The target is DNA protection during starvation protein 2.

Target sequence: MNQTAAALTTDAKTAIADALNQCVAETAVTTMLAQNFHWNVKGMGFGPLHDLFQKIYEDHFVAQDDLAERIRALDVHAEGMLAGMLKRSKINEHDGHANDKEMIRIMMEAQETLASTIAGAGQLAADHGDTLTEDLCIARGTEHEKFAWFLRAHLAG

Starting binder: MLSREERFNIIFEEGDKKFAAMVEESLKSYERELANPPEDLSEEGLEEVKAAYERLREEFGLS

The two are predicted to dock like this:
Amino acid sequence: MNQTAAALTTDAKTAIADALNQCVAETAVTTMLAQNFHWNVKGMGFGPLHDLFQKIYEDHFVAQDDLAERIRALDVHAEGMLAGMLKRSKINEHDGHANDKEMIRIMMEAQETLASTIAGAGQLAADHGDTLTEDLCIARGTEHEKFAWFLRAHLAG
Amino acid sequence: MLSREERFNIIFEEGDKKFAAMVEESLKSYERELANPPEDLSEEGLEEVKAAYERLREEFGLS
Repeated sequence: MNQTAAALTTDAKTAIADALNQCVAETAVTTMLAQNFHWNVKGMGFGPLHDLFQKIYEDHFVAQDDLAERIRALDVHAEGMLAGMLKRSKINEHDGHANDKEMIRIMMEAQETLASTIAGAGQLAADHGDTLTEDLCIARGTEHEKFAWFLRAHLAG
Repeated sequence: MLSREERFNIIFEEGDKKFAAMVEESLKSYERELANPPEDLSEEGLEEVKAAYERLREEFGLS
């Protein structure tokens, strides 16, 4: 069943928004991870990787707002505290002491994890007929899979 | 009403334009680095850049 936010039950809104708050948290952690790598990358293709990590964090910064605005459209509080985001996130921080290949792998795996988290939120939304949330999750998931694909192609074999 | 799969395909096609632009910009950035390598890039580092560039060209073949 396809439903707008106004047609969803309070329980559905709460469940979907909770899943989206995890997406926001993981997107935020990954934003800072990409920015950290942008600052600290050395070695292979310094210029291209420096630019790629910037494109990633710029994309993810906008995505945080898109996800959070959907949470607010569901009439639920969007969780913006850094400590809370780290607690929710399956994606870990990194101190930035890594070579270029390690940075590429870490970011690729973060993109894969984020795609999985967003797919879960999208399936939950679909189960409730929340088509607008499902569409947002599909759009975000494909972006993260493409980032992962591009990062993977940098690595040998 | 568009199906879930049809909505997915439309979103993916729009994202492809942005993705293609990012890939093109990245390949050009690699080309600039190969043409004028950083002073501190070792010979081994330069070979790794060339190899990464070639892998990207093969995978995403923008021409």

Every structure and every effect on binding described here is computed, not measured.

What happens if the binder's arginine 7 and leucine 56 both become tyrosine? Arg7, in helix 1, has no lasting target contact, while Leu56, in helix 2, rests against the target's Phe150, Ala153 and His154.

Prediction: The pair is strongly disfavored by the calculation, and the starting design remains the running best. The variant cannot be placed reliably on the target. Tyrosine may be too bulky for the space Leu56 fills, but this trial cannot separate the mutations.

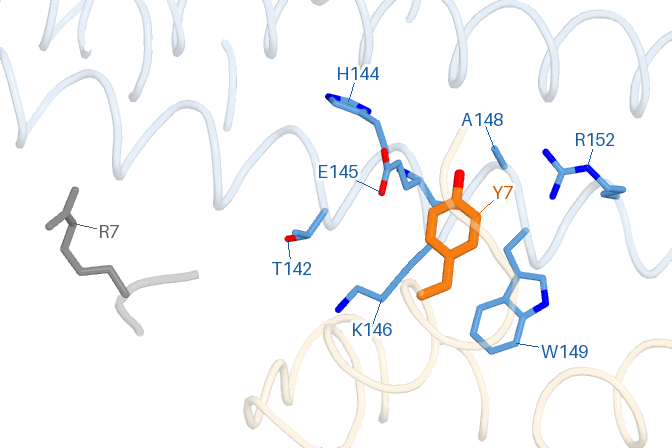
Arginine 7 to tyrosine, overlaid on the earlier pose, with the old side chain gray, the new one orange, and target residues including Lys146 and Trp149 blue. The close-ups each come from a single predicted structure, whose polar contacts are dashed; a bond that most other predictions lack is treated as absent in the text.

How does the binder fare on changing arginine 55 to tryptophan? This helix 2 arginine hydrogen-bonds to the backbone of the target's His154 and lies against Leu155 and Ala156.

Prediction: The calculation disfavors it heavily, so it is dropped. Trp55 touches the target's Ala156 and Gly157 but makes no backbone hydrogen bond. A flexible donor probably suits this helix end better than a rigid ring.

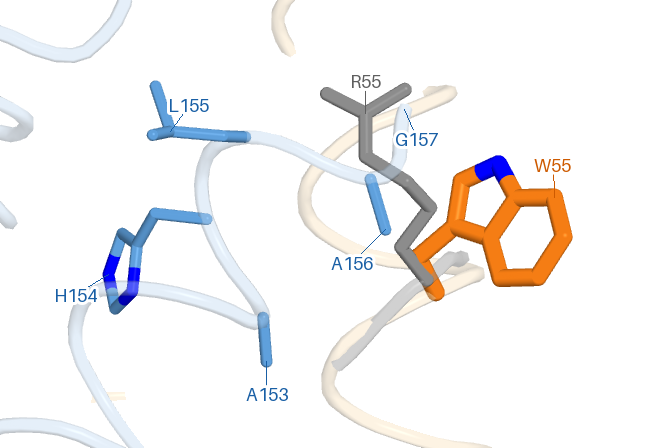
Arginine 55 to tryptophan, beside target residues Ala153 through Gly157.

What about tyrosine 30 to valine together with glutamate 59 to tyrosine? The binder's Tyr30, in helix 1, touches the target's Pro48 and His154. Its Glu59, in helix 2, hydrogen-bonds to the target's Trp149 and contacts Ala153.

Prediction: This variant is strongly disfavored and is set aside, with no dependable bound arrangement to inspect. Valine may be too short to replace the ring, or the glutamate's hydrogen bond may be missed.

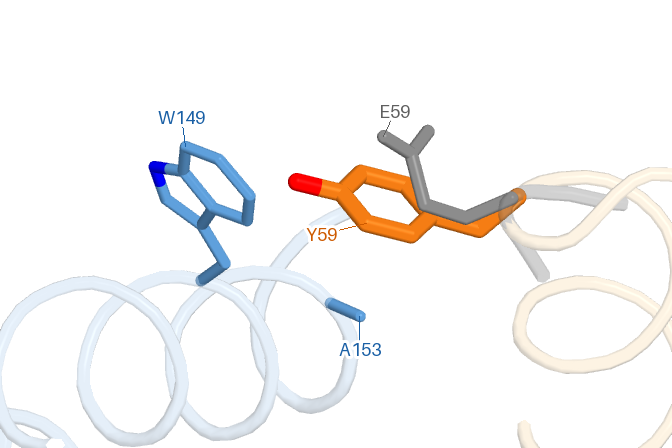
Glutamate 59 to tyrosine, with the target's Trp149 and Ala153.

What does leucine 56 to methionine do alone, where the binder meets the target's Phe150, Ala153 and His154?

Prediction: Methionine is disfavored by the calculation, and leucine stays. Met56 has the same partners, so the contacts do not explain the result. Branched leucine may simply fit better than a more flexible chain.

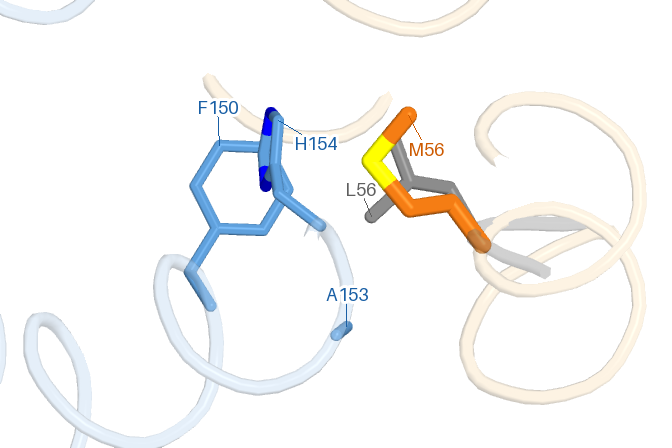
Leucine 56 to methionine, among the target's Phe150, Ala153 and His154.

What follows from glutamate 25 to arginine plus phenylalanine 60 to tyrosine? Glu25, in the binder's helix 1, forms a salt bridge with the target's Lys55. Phe60, in helix 2, sits against the target's Trp149, Phe150 and Ala153.

Prediction: The calculation disfavors the pair by a wide margin, and neither is kept. Arg25 puts a positive charge beside the positive Lys55, and Tyr60 loses Ala153. Charge repulsion and a hydroxyl on a nonpolar patch could both contribute.

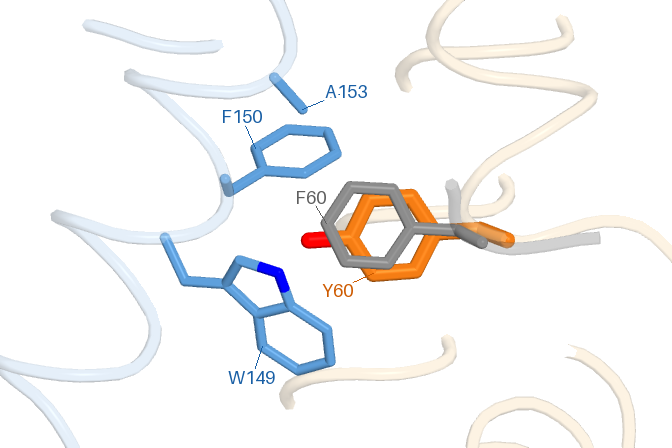
Phenylalanine 60 to tyrosine, with the target's Trp149, Phe150 and Ala153.

The binder's Ser29, in helix 1, touches the target's Pro48. What comes of changing serine 29 to valine?

Prediction: The calculation is about neutral, so serine remains. Val29 keeps Pro48 and also reaches the target's Gly47, but the added nonpolar contact apparently brings little net gain.

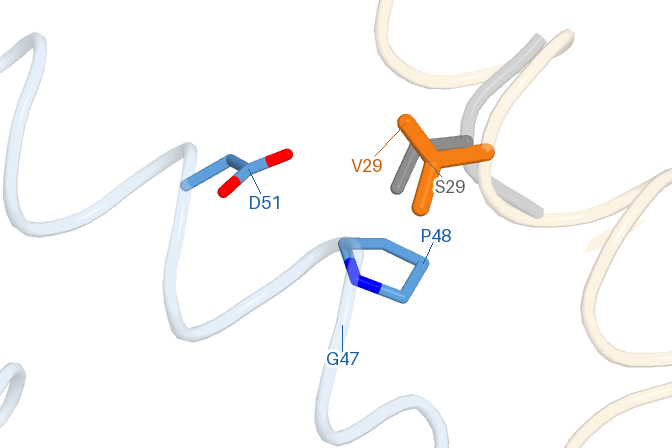
Serine 29 to valine, near the target's Gly47, Pro48 and Asp51.

How does valine 23 to tryptophan combine with arginine 55 to lysine? Val23, in the binder's helix 1, touches the target's Phe150, and Arg55 bonds to the target backbone at His154.

Prediction: The combination is strongly disfavored and is discarded. Trp23 adds contact with the target's Ala153, while Lys55 bonds to the target backbone at Arg152 and Leu155. Despite some new contacts elsewhere, the binder's Phe19 and Phe60 both lose Phe150. The large tryptophan may crowd them away, though its effect is not isolated.

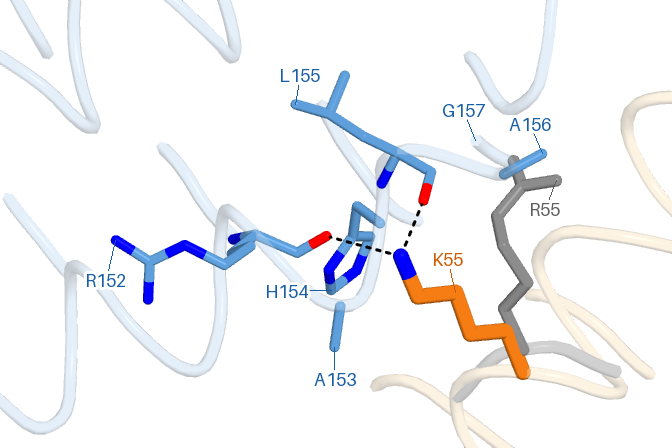
Arginine 55 to lysine, alongside target residues Arg152 through Gly157.

What if leucine 41 goes to alanine and arginine 55 to tyrosine? Leu41 lies in a binder loop without a regular target partner, whereas Arg55 engages the target's His154, Leu155 and Ala156.

Prediction: The calculation disfavors this pair, leaving the running best unchanged. Ala41 also has no partner. Tyr55 leans on the target's Ala153 and Ala156 without a backbone hydrogen bond. Losing that bond is a plausible cost, as with tryptophan, but the loop mutation may matter too.

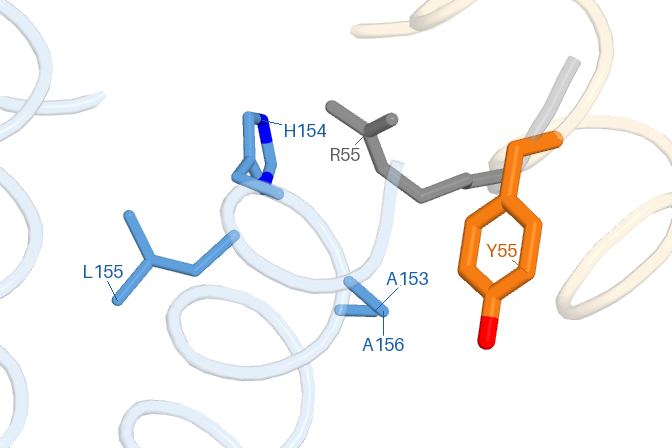
Arginine 55 to tyrosine, with target residues Ala153 through Ala156.

What is the effect of arginine 7 to glutamine with tyrosine 30 to phenylalanine? The binder's Arg7 makes no consistent target contact, and its Tyr30 lies against the target's Pro48 and His154.

Prediction: The pair is favored by the calculation and becomes the running best. Gln7 stays unengaged, and Phe30 keeps the tyrosine's partners. Elsewhere, the binder's Arg4 gains contact with the target's Thr131 and a salt bridge to Asp135. Removing the hydroxyl may suit the packing at Pro48, or glutamine may help the start of helix 1 settle; neither mutation can be credited alone.

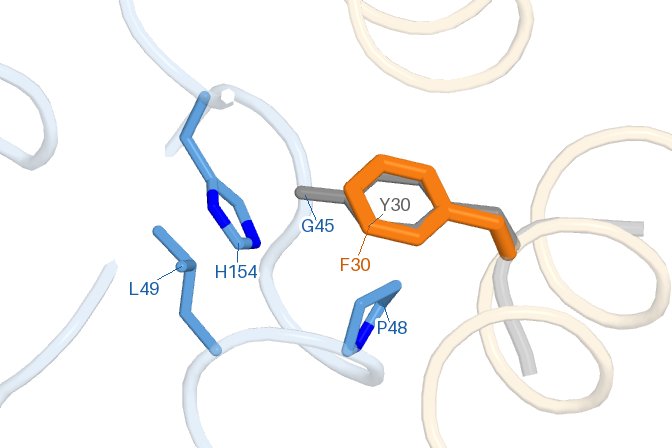
Tyrosine 30 to phenylalanine, near the target's Pro48 and His154.

Phe19, in the binder's helix 1, nestles against the target's Lys146, Trp149 and Phe150. How does phenylalanine 19 to tryptophan turn out?

Prediction: Tryptophan is disfavored, so phenylalanine is retained. Trp19 holds Lys146 and Phe150 but trades Trp149 for the target's Phe147. The larger ring probably has to sit in a less suitable orientation.

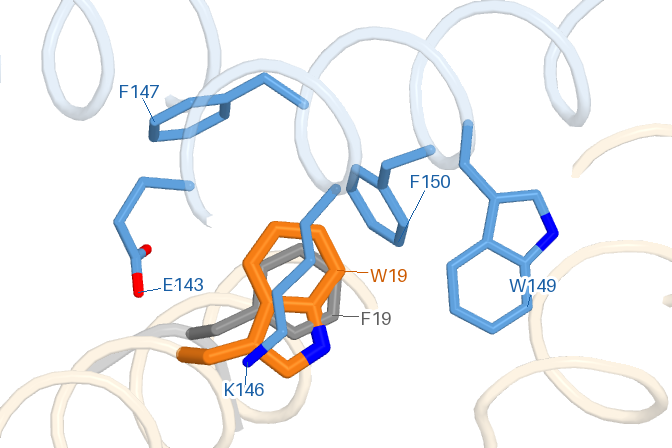
Phenylalanine 19 to tryptophan, among the target's Lys146, Phe147, Trp149 and Phe150.

What about alanine 52 to valine, in the binder's helix 2? In the running best, Ala52 only grazes the target's His154.

Prediction: The calculation favors valine, which joins the running best. Val52 settles against the target's Met44 and His154. Its extra methyl groups likely fill a small gap, outweighing losses that include a salt bridge from the binder's Lys18 to the target's Asp59.

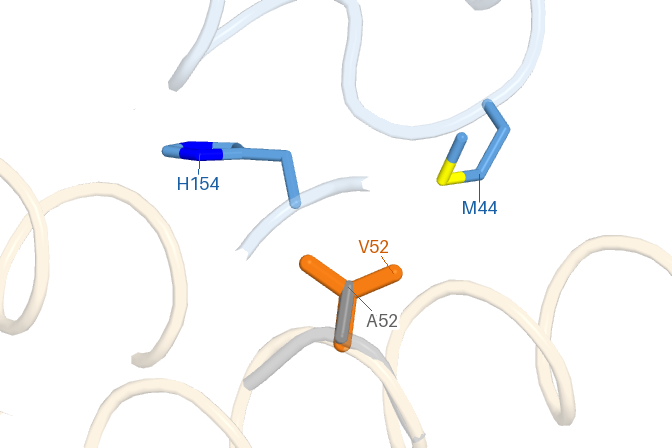
Alanine 52 to valine, with the target's Met44 and His154.

Asn9, in the binder's helix 1, has no stable partner on the target. What does asparagine 9 to aspartate do?

Prediction: It is neither clearly favored nor disfavored, and is not adopted. Asp9 finds no partner either, so its charge is probably too remote to matter.

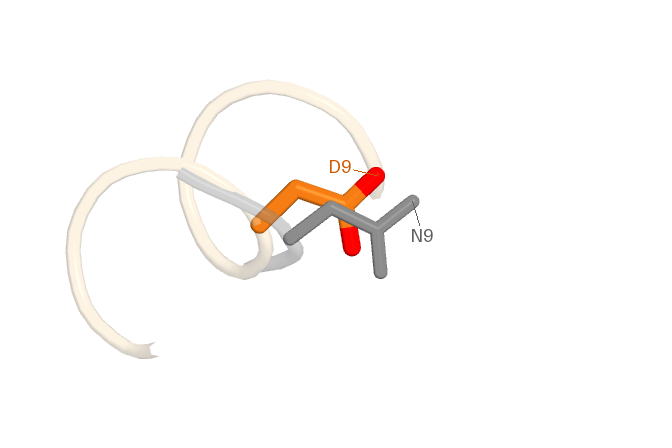
Asparagine 9 to aspartate, with no target residue near enough to draw.

What happens on changing glycine 15 to lysine? Gly15, in the binder's helix 1, makes a backbone hydrogen bond to the target's Lys146.

Prediction: Lysine is disfavored by the calculation and left out. Lys15 forms no persistent contact, and the binder's Arg4 loses the target's Thr131, Glu134 and Asp135. A long, positive side chain near Lys146 may push this part of the helix away.

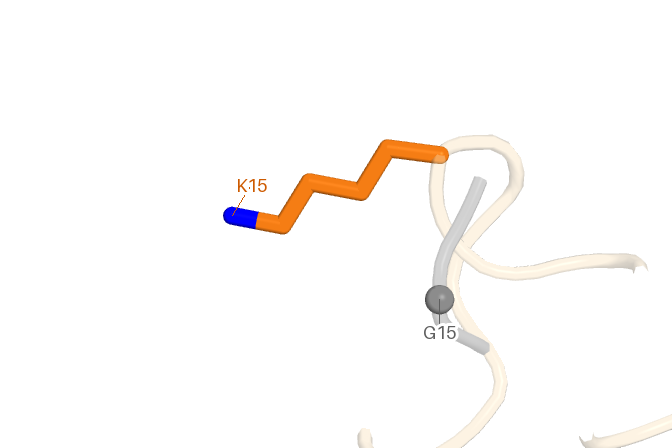
Glycine 15 to lysine, with the old binder overlaid on the new pose and no target residue close enough to show.

How do glutamate 33 to tyrosine and leucine 56 to methionine fare together? Glu33, in the binder's helix 1, hydrogen-bonds to the target backbone at Gly45, Phe46 and Gly47. Leu56 touches the target's Phe150, Ala153 and His154.

Prediction: The calculation strongly disfavors them, and both are dropped. Tyr33 bonds instead to the backbone of the target's Met44, and Met56 loses Ala153. Methionine alone cost less on an earlier design, suggesting that the tyrosine adds harm. A hydroxyl cannot gather backbone NH groups as a carboxylate can.

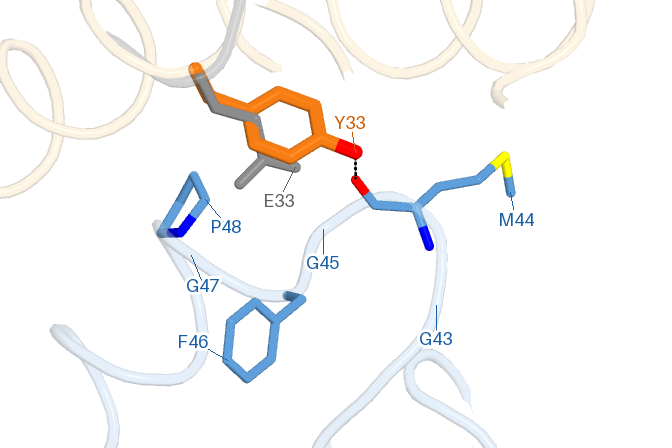
Glutamate 33 to tyrosine, beside target residues Gly43 through Pro48.

What results from arginine 32 to tyrosine with phenylalanine 60 to valine? Arg32, in the binder's helix 1, forms a salt bridge with the target's Asp51, and Phe60 covers the target's Trp149, Phe150 and Ala153.

Prediction: This pair is disfavored, and the running best stands. Tyr32 has no settled contact, Val60 reaches only Trp149, and the binder's Arg4 loses its salt bridges. Lost charge pairing and thinner hydrophobic packing are both plausible causes.

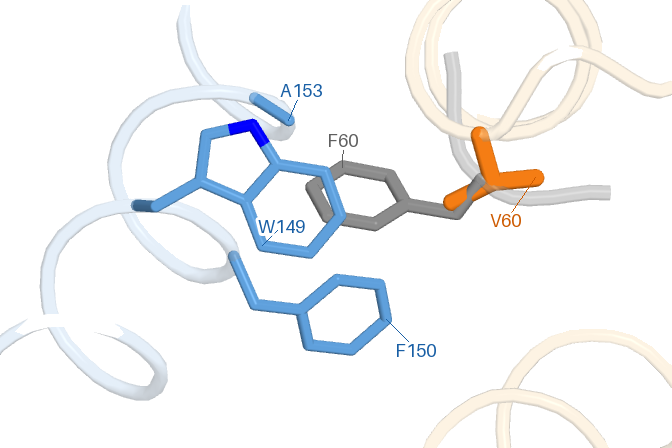
Phenylalanine 60 to valine, with the target's Trp149, Phe150 and Ala153.

The binder's Glu59 touches and hydrogen-bonds to the target's Trp149. What if its charge is reversed, glutamate 59 to arginine?

Prediction: The calculation has no real preference, so glutamate stays. Arg59 merely brushes the target's Trp149 and Ala153, suggesting that the hydrogen bond is dispensable. The binder's Glu33 also loses its backbone bonds, and the contacts do not explain why that costs so little.

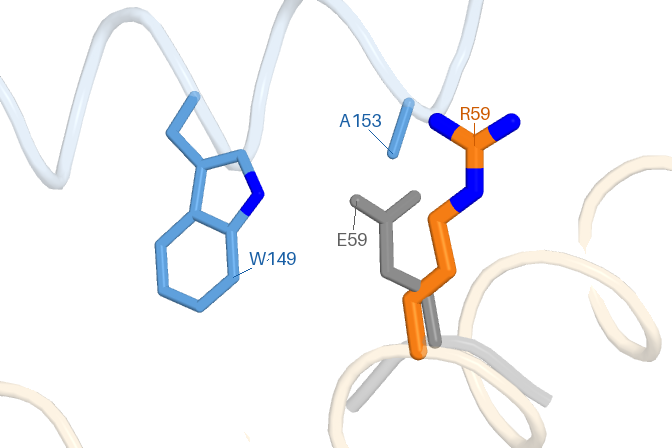
Glutamate 59 to arginine, near the target's Trp149 and Ala153.

What does valine 52 to leucine do, where the binder meets the target's Met44 and His154?

Prediction: Leucine is disfavored by the calculation, and valine is kept. The new side chain retains His154 but loses Met44. The binder's Phe30 also parts from His154, and its Leu56 from the target's Phe150. Leucine seems to overfill the space and disturb its neighbors.

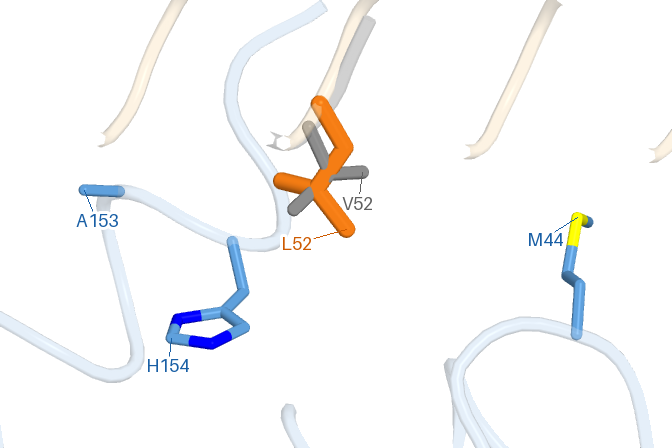
Valine 52 to leucine, with the target's Met44, Ala153 and His154.

How does glycine 15 to alanine fare, where the binder's backbone hydrogen-bonds to the target's Lys146?

Prediction: Alanine is favored and enters the running best. Ala15 rests on the target's Thr142 and Lys146. The binder's Ile11 gains the target's Asp135 and Ala139, and its Lys18 recovers the salt bridge to the target's Asp59, though some other packing is lost. A methyl group probably fits where lysine could not, and alanine may also steady the helix.

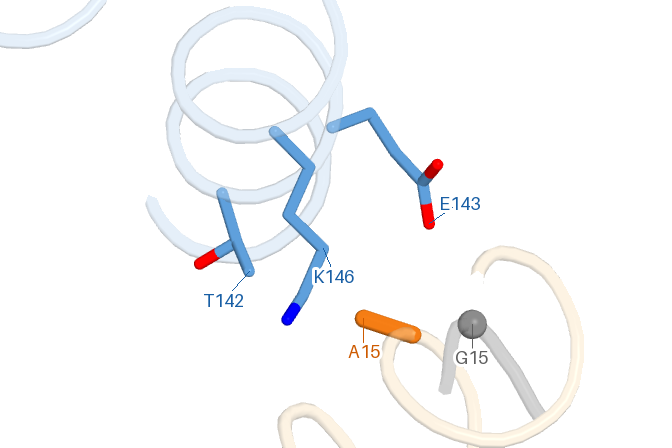
Glycine 15 to alanine, beside the target's Thr142, Glu143 and Lys146.

What about glutamate 33 to tryptophan with valine 49 to methionine? The binder's Glu33 bonds to the target backbone from Gly45 to Gly47, and its Val49, in helix 2, touches the target's Met44.

Prediction: The pair is heavily disfavored by the calculation and is not kept. Trp33 lies on the target's Gly47 and Pro48 without those bonds, while Met49 touches Met44 and Gly45. The binder's Glu25 also loses its salt bridge. Added bulk may unsettle the fit at this target loop, though either mutation could be responsible.

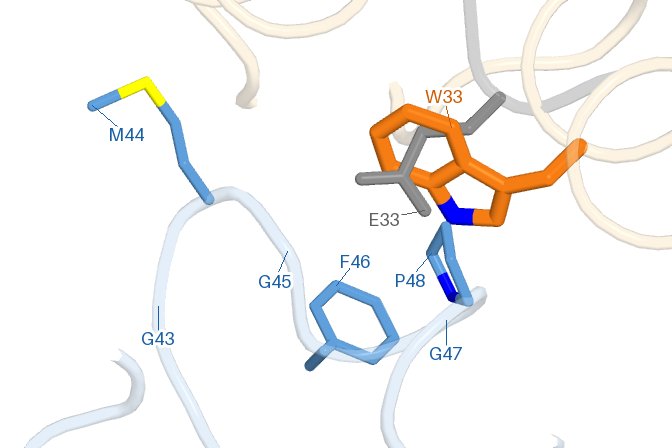
Glutamate 33 to tryptophan, alongside target residues Gly43 through Pro48.

The best design overall carries arginine 7 to glutamine, glycine 15 to alanine, tyrosine 30 to phenylalanine and alanine 52 to valine. The calculation strongly favors it over the start and predicts its interface with confidence.

Final binder: MLSREEQFNIIFEEADKKFAAMVEESLKSFERELANPPEDLSEEGLEEVKAVYERLREEFGLS

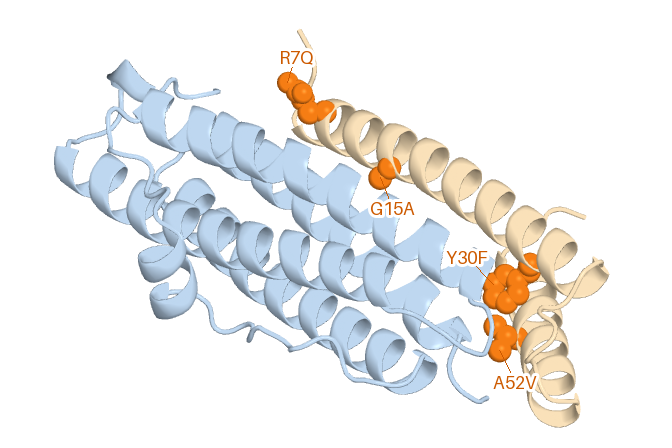
The final complex, with the target pale blue, the binder pale orange, and side chains that differ from the start as orange spheres.

So what does this target want from a binder? The predictions favor a closely fitted hydrophobic core, with the binder's Phe19, Met22, Val23, Leu56 and Phe60 gathered around the target's Phe150 and its neighbors. Phenylalanine is preferred to tryptophan at binder position 19, and leucine to methionine at 56. Small additions are favored where room allows: alanine at 15, against the target's Thr142 and Lys146, and valine at 52, against its His154. The binder's Phe30 spans the target's Pro48 and His154, although it is favored only as a pair with Gln7, neither being tried alone.

Around that core, the favored designs keep the binder's Arg55 and Glu33 for hydrogen bonds to the target backbone, and its Glu25 and Arg32 opposite the target's Lys55 and Asp51. Among these, only Arg55 is tested by a single mutation. Binder positions 9, 29 and 59 tolerate the mutations tried. The predictions argue against oversized side chains at 15, 19 and 52 and aromatic rings at 55. Less certainly, since the evidence comes from paired mutations, they also argue against rings at 33, shrinking Phe60, and placing a positive charge beside the target's Lys55.